How does a small protein grip a surface that is greasy in the middle and charged around it? The target here is a WXG100 family type VII secretion target from Ilumatobacter sp., one of the small helical proteins associated with type VII secretion. The site is mostly helical, with a loop that carries a tryptophan. Leucines, isoleucines and methionines offer oily surface, while arginines, glutamates and an asparagine sit close by and ask for charged or polar partners. A binder has to satisfy both kinds of chemistry at once.

Target sequence: MPAPAGASSSYSPELRRRADHLVELAAEIERTVVLRLPDVVAAADAGWSGRRARLCEHMLETNLHQLHRAADELRHTARRFRQRADDLDAALLRQAA

The binder is a 63-residue minibinder with two helices that lie against this site. It begins as the first working design, and each trial alters one residue of whichever working design is current.

Starting binder sequence: ILDAFEDFSEDGDEMEDAIDEAIEKAGDNKEALKKIKNALKAFMADMKELYKLVKAELEEIAS

Structure prediction before any mutation:
């Protein structure tokens, strides 16, 4: 069956593809944090101190945790999509048996 | 999920403003503050691109 807009419900392969993409995005979020955050933090050693610098450091720490949590949520969504794809495949196999 | 990116963008803008104020007032620290600002801008730019990709994927899923 061709995959026209209405029939792009080849659900199992599409769900797996989307799950893989969500996992990739989660990894990119965390890789970007690992790549960039040391440069921001290391520059703070260069002599910016005081109340404003402490506030920025606190905001960075908070944002780091939130971005890791966002990556975890993407992975959770991906697991749900894979489970739905597994369920569809199992149902189709039973039906075809 | 998008809230984390939006919060980072808002906090990043506030951090840039604080750095700009510190640069205006800076004596000895001006070059160090410019390095922090540039590092933050690069981080924000990367996260902005990721926000677009995540948002597009989530909108595709919702439709």
């Amino acid at each position: 069956m061709p995959a026209p807009a209405g029939a792009s419900s080849s659900y199992s392969p599409e769900l797996r593809r989307r799950a893989d993409h969500l996992v990739e995005l989660a990894a990119e979020i965390e890789r970007t944090v690992v790549l960039r955050l040391p440069d921001v933090v290391a520059a703070a050693d260069a002599g910016w101190s005081g109340r404003r610098a402490r506030l920025c450091e606190h905001m960075l720490e908070t944002n780091l945790h939130q971005l890791h949590r966002a990556a975890d949520e993407l992975r959770h969504t991906a697991r749900r999509f894979r489970q739905r794809a597994d369920d569809l495949d199992a149902a189709l196999l039973r039906q075809a048996a | 999920i998008l809230d984390a990116f939006e919060d980072f963008s808002e906090d990043g803008d506030e951090m840039e403003d604080a750095i700009d104020e510190a640069i205006e007032k800076a004596g000895d620290n001006k070059e160090a503050l410019k390095k922090i600002k540039n590092a933050l801008k690069a981080f924000m730019a990367d996260m902005k691109e990721l926000y677009k990709l995540v948002k597009a994927e989530l909108e595709e899923i919702a439709s």

Nothing here has been measured in a laboratory: the structures are computed, and each effect is called from a structure prediction model's own score for the interface.

## Trial 1: M15R

Binder Met15, on the first helix, lies against target Cys56, Met59 and Leu60, an oily patch. The substitution puts a long, positively charged side chain there. Should M15R go into the affinity-maturation round?

Prediction: No; it seems to undermine binding severely. The working design stands. The model finds no settled position for Arg15, probably because a charge is poorly suited to such greasy surroundings.

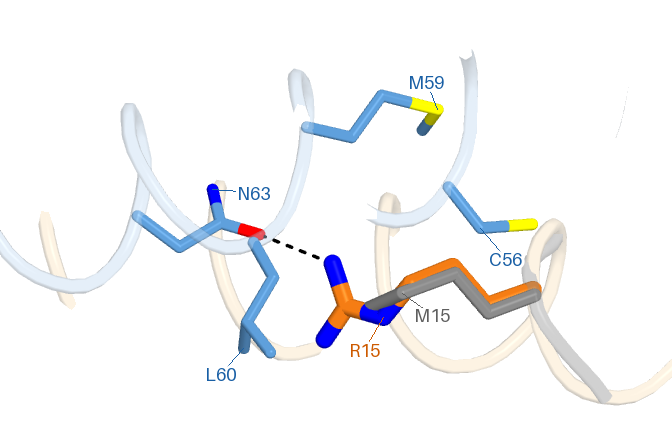
M15R, with the old side chain in gray, the new one in orange, and target residues Cys56, Met59, Leu60 and Asn63 in blue. Each close-up shows one of several predicted models, with close polar atoms joined by dashes; a bond that most other predictions lack is treated as absent in the text.

## Trial 2: D11L

One turn earlier on the same helix, binder Asp11 touches target Met59 and Asn63 and hydrogen-bonds to Asn63. Leucine is oily and has no polar group in its side chain. Could D11L weaken the interaction with the target?

Prediction: Yes, it likely weakens it, and the working design is kept. Leu11 has no reliable placement in the model. The likely cost is the hydrogen bond to Asn63, which a leucine side chain cannot make.

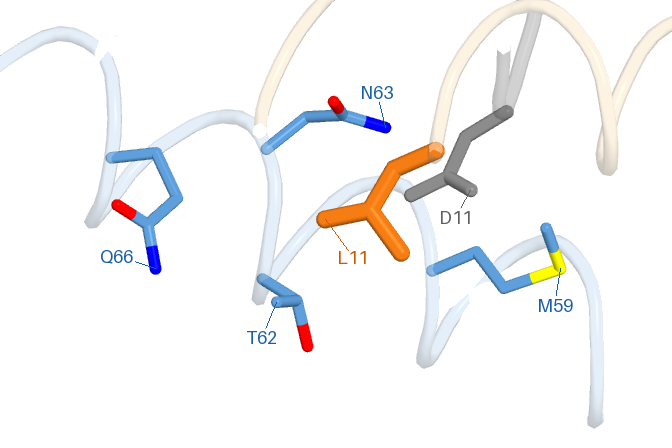
D11L beside target residues Met59, Thr62, Asn63 and Gln66.

## Trial 3: D7G

Binder Asp7, also on the first helix, makes only slight contact with target Asn63 and Gln66. Glycine removes its side chain altogether. Could D7G give the binder a tighter hold on the target?

Prediction: No, the hold stays about the same, so the substitution is not carried forward. Gly7 keeps a faint contact with Asn63. Elsewhere, the backbone of binder Phe8 gains a hydrogen bond to Asn63, while that of Glu60 loses one to target Arg18. Asp7 had little contact to lose, which may be why so little changes.

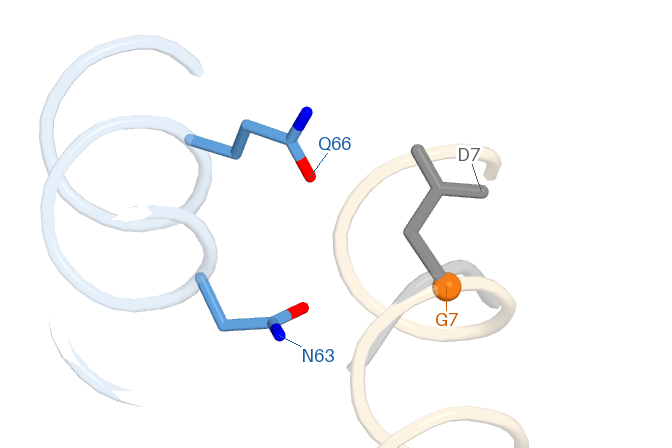
D7G beside target residues Asn63 and Gln66.

## Trial 4: I1R

Binder Ile1, in the loop before the first helix, rests on target Glu73 and Leu74. Arginine could in principle pair with the glutamate, but it gives up an oily side chain. What consequence does I1R have for the binding of the binder to the target?

Prediction: Binding becomes weaker, and the working design is unchanged. Arg1 has no dependable position in the model, so no pairing with Glu73 can be claimed. The loss of a compact, oily side chain beside Leu74 is a plausible reason.

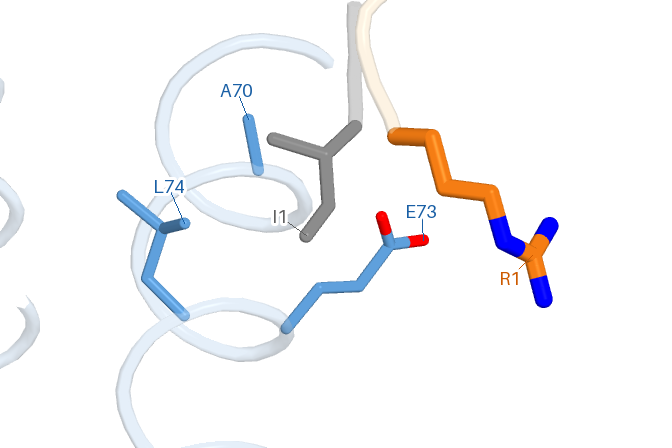
I1R beside target residues Ala70, Glu73 and Leu74.

## Trial 5: D46H

On the second helix, binder Asp46 touches target Thr32 and forms a salt bridge with target Arg36. Histidine is not negatively charged. Should D46H go into the affinity-maturation round?

Prediction: No; it seems to undermine binding, and Asp46 stays. The model does not place His46 with confidence. Losing the negative charge opposite Arg36 is the likely cause.

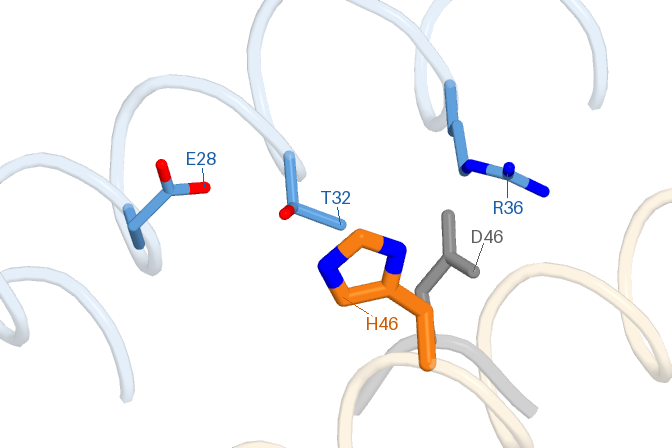
D46H beside target residues Glu28, Thr32 and Arg36.

## Trial 6: A32L

Binder Ala32, near the start of the second helix, just brushes target Ala46. Leucine is much larger and could either cover more surface or crowd it. Could A32L weaken the interaction with the target?

Prediction: Yes, it likely weakens it, so Ala32 is retained. Leu32 has no clear position, and the contacts do not show why the design suffers. Crowding by the larger side chain is only a possibility.

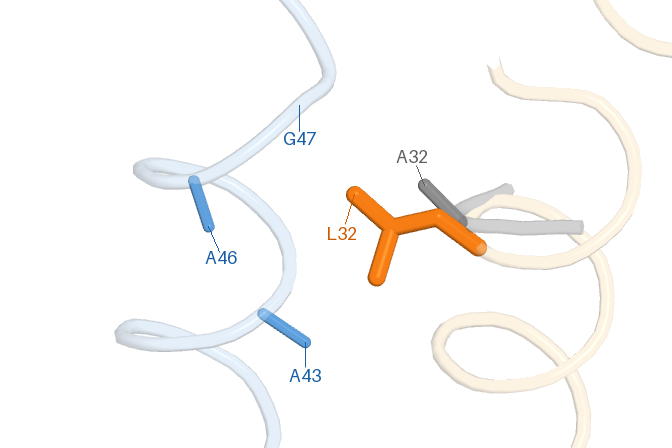
A32L beside target residues Ala43, Ala46 and Gly47.

## Trial 7: F8V

Binder Phe8, on the first helix, lies against target Asn63. Valine is still oily, but smaller and without an aromatic ring. Could F8V give the binder a tighter hold on the target?

Prediction: No, a looser hold, and Phe8 remains in the working design. Val8 is not confidently placed. The smaller side chain probably covers less of the target.

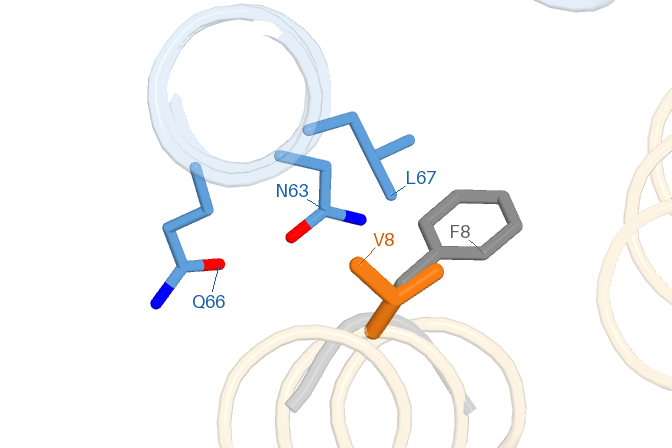
F8V beside target residues Asn63, Gln66 and Leu67.

## Trial 8: A18Y

Binder Ala18, further along the first helix, touches only Trp48 in the target's loop. Tyrosine brings a large aromatic ring with a polar end. What consequence does A18Y have for the binding of the binder to the target?

Prediction: Binding becomes stronger, and the design with Tyr18 becomes the working design. Tyr18 keeps Trp48 and adds target Arg52, Cys56 and Met59, while binder Met47 gains contact with target Ile29. The larger aromatic side chain likely helps by covering more of this mixed surface.

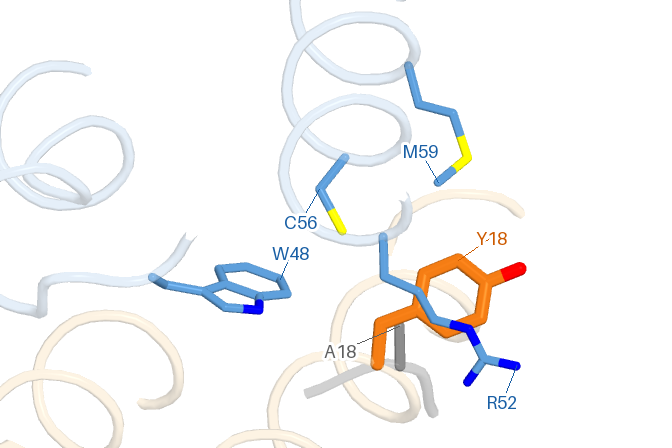
A18Y beside target residues Trp48, Arg52, Cys56 and Met59.

## Trial 9: I36V

Binder Ile36, on the second helix, now touches target Ala43. Valine is a slightly smaller version of the same oily kind. Should I36V go into the affinity-maturation round?

Prediction: No; it seems to undermine binding, and Ile36 stays. Yet Val36 touches Ala43, Ala44 and Trp48, and binder Asn29, Ala32 and Phe43 also gain contacts. Against that, Ala22 loses Trp48 and Met47 loses Ile29. On balance, the contacts do not explain the result.

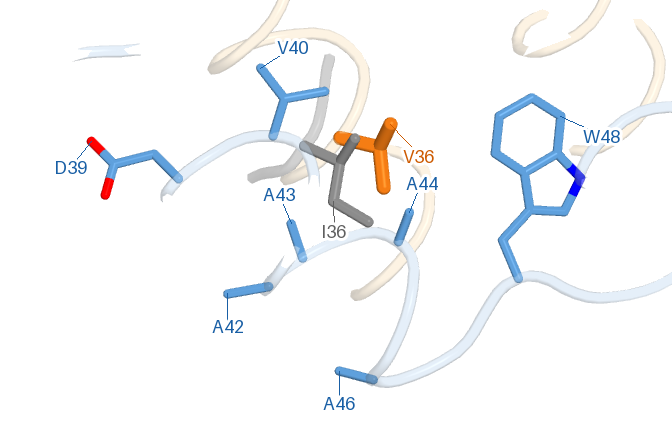
I36V beside target residues Asp39, Val40, Ala42, Ala43, Ala44, Ala46 and Trp48.

## Trial 10: M47I

Binder Met47, on the second helix, reaches target Ile29, Thr32 and Leu67. Isoleucine is also oily, but shorter and branched. Could M47I weaken the interaction with the target?

Prediction: Yes, it likely weakens it, so the working design keeps Met47. Ile47 holds on to Leu67 alone. Binder Phe8 gains Leu60 and Leu67, while Ala4 loses Leu67. The shorter side chain probably reaches less of the target.

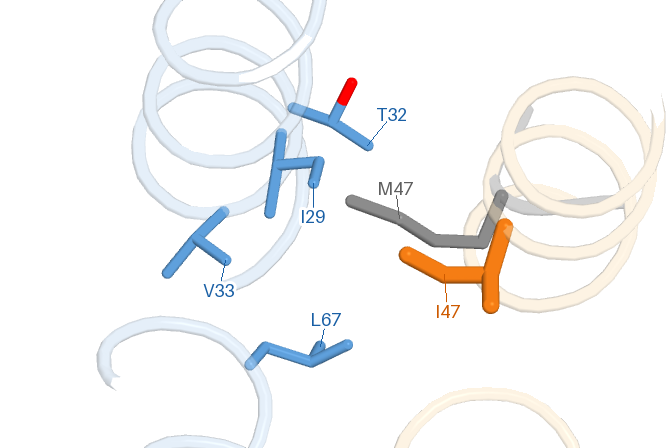
M47I beside target residues Ile29, Thr32, Val33 and Leu67.

## Trial 11: M47V

The same binder methionine, with the same three target neighbors, Ile29, Thr32 and Leu67, is now replaced by the still smaller valine. Could M47V give the binder a tighter hold on the target?

Prediction: No, a much looser hold, and Met47 stays. The model gives Val47 no trustworthy placement. As with isoleucine, lost reach is the likely reason.

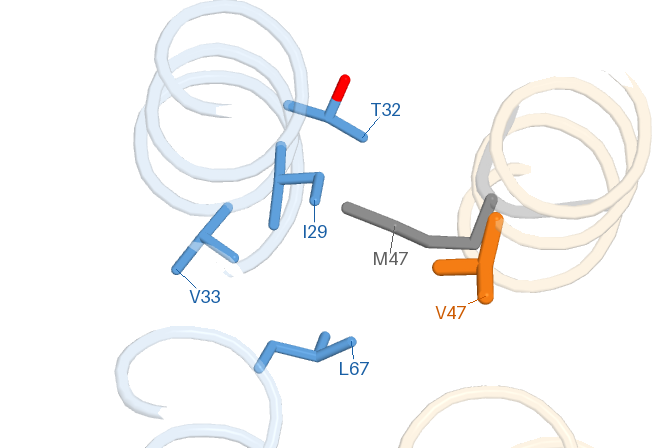
M47V beside target residues Ile29, Thr32, Val33 and Leu67.

## Trial 12: F43Y

Binder Phe43, on the second helix, lies against target Thr32, Val33 and Arg36. Tyrosine keeps the ring and adds a hydroxyl group. What consequence does F43Y have for the binding of the binder to the target?

Prediction: Essentially none; binding is unchanged, and Phe43 is kept. Tyr43 touches Val33, Arg36, Leu37 and Val40 but no longer Thr32, and binder Asp11 loses its packing against Asn63. The retained aromatic ring may account for the small effect.

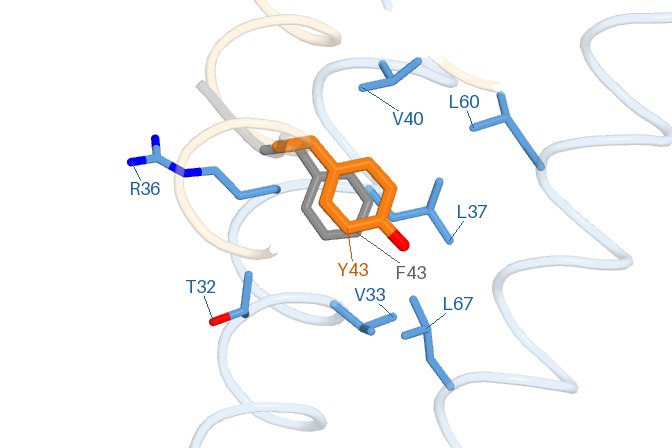
F43Y beside target residues Thr32, Val33, Arg36, Leu37, Val40, Leu60 and Leu67.

## Trial 13: D46E

Binder Asp46 still touches target Thr32 and pairs with Arg36. Glutamate has the same charge on a longer side chain. Should D46E go into the affinity-maturation round?

Prediction: No; it seems to undermine binding, and Asp46 remains. Glu46 keeps both Thr32 and the salt bridge with Arg36, but binder Met47 loses Ile29. Charge alone therefore does not appear to be enough; the added length may disturb the fit.

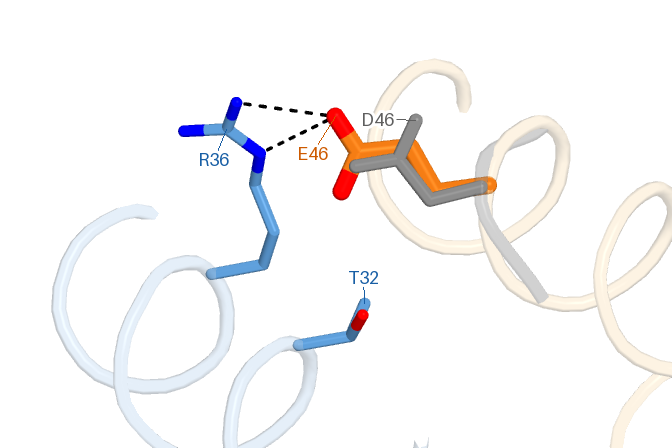
D46E beside target residues Thr32 and Arg36.

## Trial 14: F5M

Binder Phe5, near the start of the first helix, lies against target Ile29 and Leu67. Methionine is oily and flexible but not aromatic. Could F5M weaken the interaction with the target?

Prediction: Yes, it likely weakens it greatly, and Phe5 stays. Met5 has no well-defined place in the model. Loss of the aromatic ring between these oily neighbors is a reasonable suspect.

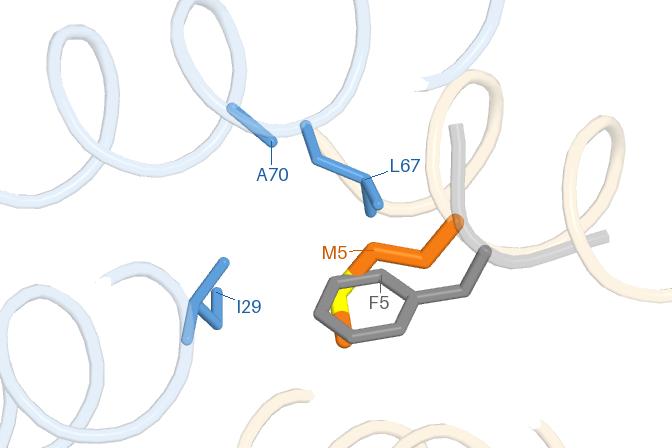
F5M beside target residues Ile29, Leu67 and Ala70.

## Trial 15: I36R

Binder Ile36 is replaced again, this time by long, positively charged arginine. Its contact before the change is target Ala43. Could I36R give the binder a tighter hold on the target?

Prediction: Yes, a tighter hold, and the design with Arg36 becomes the working design. Arg36 touches Ala43, Ala44 and Trp48, and binder Phe8 gains Leu67. Since Val36 reached the same three residues with a poorer result, those contacts cannot be the whole explanation; arginine's length or charge may contribute.

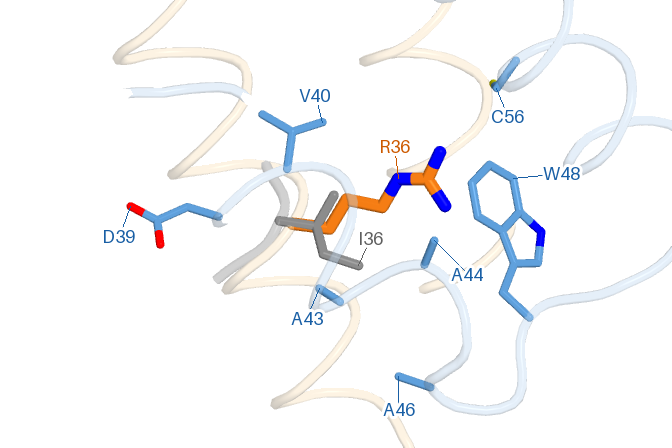
I36R beside target residues Asp39, Val40, Ala43, Ala44, Ala46, Trp48 and Cys56.

## Trial 16: I1V

Back in the binder's opening loop, Ile1 touches target Glu73 and Leu74. Valine is oily too, but slightly smaller. What consequence does I1V have for the binding of the binder to the target?

Prediction: Binding becomes stronger, and the design with Val1 becomes the working design. Val1 keeps both neighbors, adds Ala70, and its backbone hydrogen-bonds to Glu73. Binder Tyr18 loses Met59. The new polar contact, alongside the oily ones, may explain the gain.

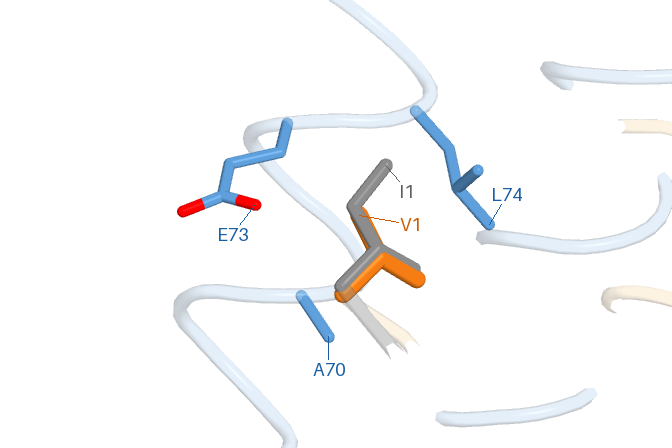
I1V beside target residues Ala70, Glu73 and Leu74.

## Trial 17: V1L

Val1 of the binder, touching target Ala70, Glu73 and Leu74 and bonded to Glu73 through its backbone, gives way to larger leucine. Should V1L go into the affinity-maturation round?

Prediction: No; it seems to undermine binding, and Val1 stays. Leu1 touches the same three residues but loses the backbone hydrogen bond, a likely part of the cost. Elsewhere, binder Glu57 loses its salt bridge with Arg18, although Asp7 gains a hydrogen bond to Gln66 and Tyr18 regains Met59.

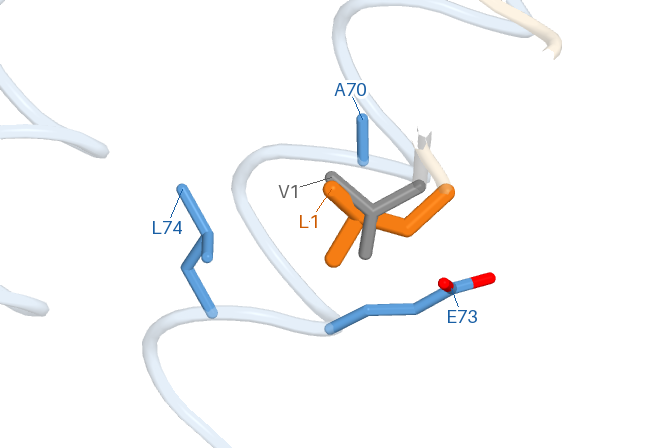
V1L beside target residues Ala70, Glu73 and Leu74.

## Trial 18: N29D

In the loop between the binder's helices, the side chain of Asn29 hydrogen-bonds to the backbone of target Ala46 and Gly47. Aspartate is similar in size but negatively charged. Could N29D weaken the interaction with the target?

Prediction: Unlikely; it should stay similar, and Asn29 is kept. Asp29 makes no lasting contact with the target, and binder Glu60 loses its packing against Arg18. The hydrogen bonds from Asn29 therefore seem to add little here.

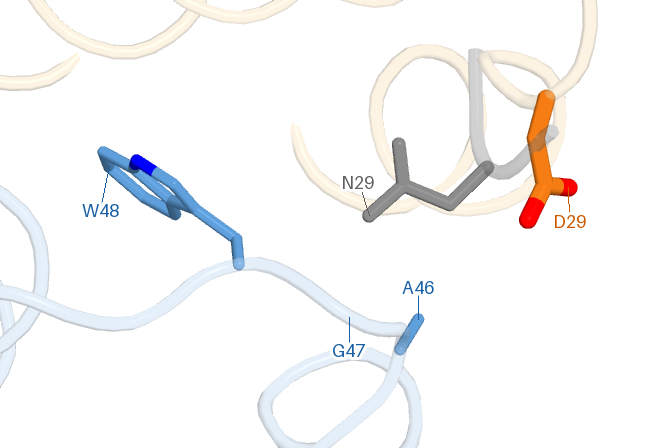
N29D beside target residues Ala46, Gly47 and Trp48.

## What this target wants

The best design overall is the one from trial 16, carrying A18Y, I36R and I1V. It is predicted to bind far more strongly than the start.

Final binder sequence: VLDAFEDFSEDGDEMEDYIDEAIEKAGDNKEALKKRKNALKAFMADMKELYKLVKAELEEIAS

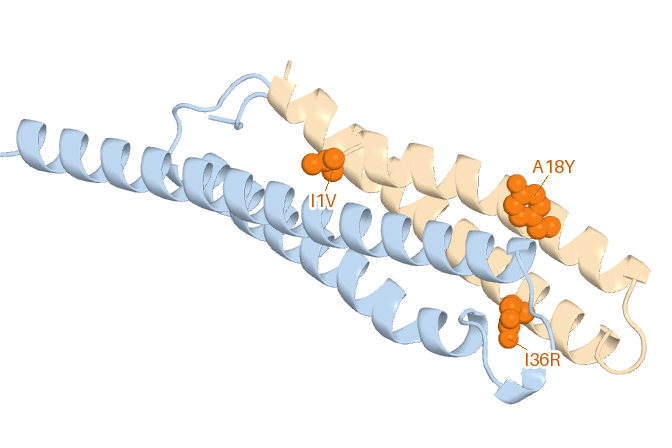
The whole final complex, with the target in pale blue, the binder in pale orange, and the side chains that differ from the start as orange spheres.

What, then, do the predictions favor? Along the oily surface, they favor aromatic rings at binder positions 5 and 8 and methionine at 15 and 47. Shorter oily side chains at 47 lose ground, as does a charge at 15. Position 43 accepts either phenylalanine or tyrosine. At 18, a tyrosine that spans Trp48 and the neighboring helix is favored over alanine.

Polar partners matter too. Asp11 suits Asn63, and Asp46 suits Arg36, where neither an uncharged-to-positive histidine nor a longer glutamate does as well. At position 1, a small oily valine beside Ala70, Glu73 and Leu74 is preferred to isoleucine, leucine or arginine.

Some lessons stay tentative. Arginine is favored at 36, but its contacts are not among the confident ones in the final model, so the reason remains open. Leucine at 32 is best avoided, though why is unclear. Positions 7 and 29 look tolerant of the single changes tried. Overall, the predictions favor broad oily and aromatic cover at the center, well-matched charges beside it, and caution about changing a side chain's size even when its chemistry stays the same.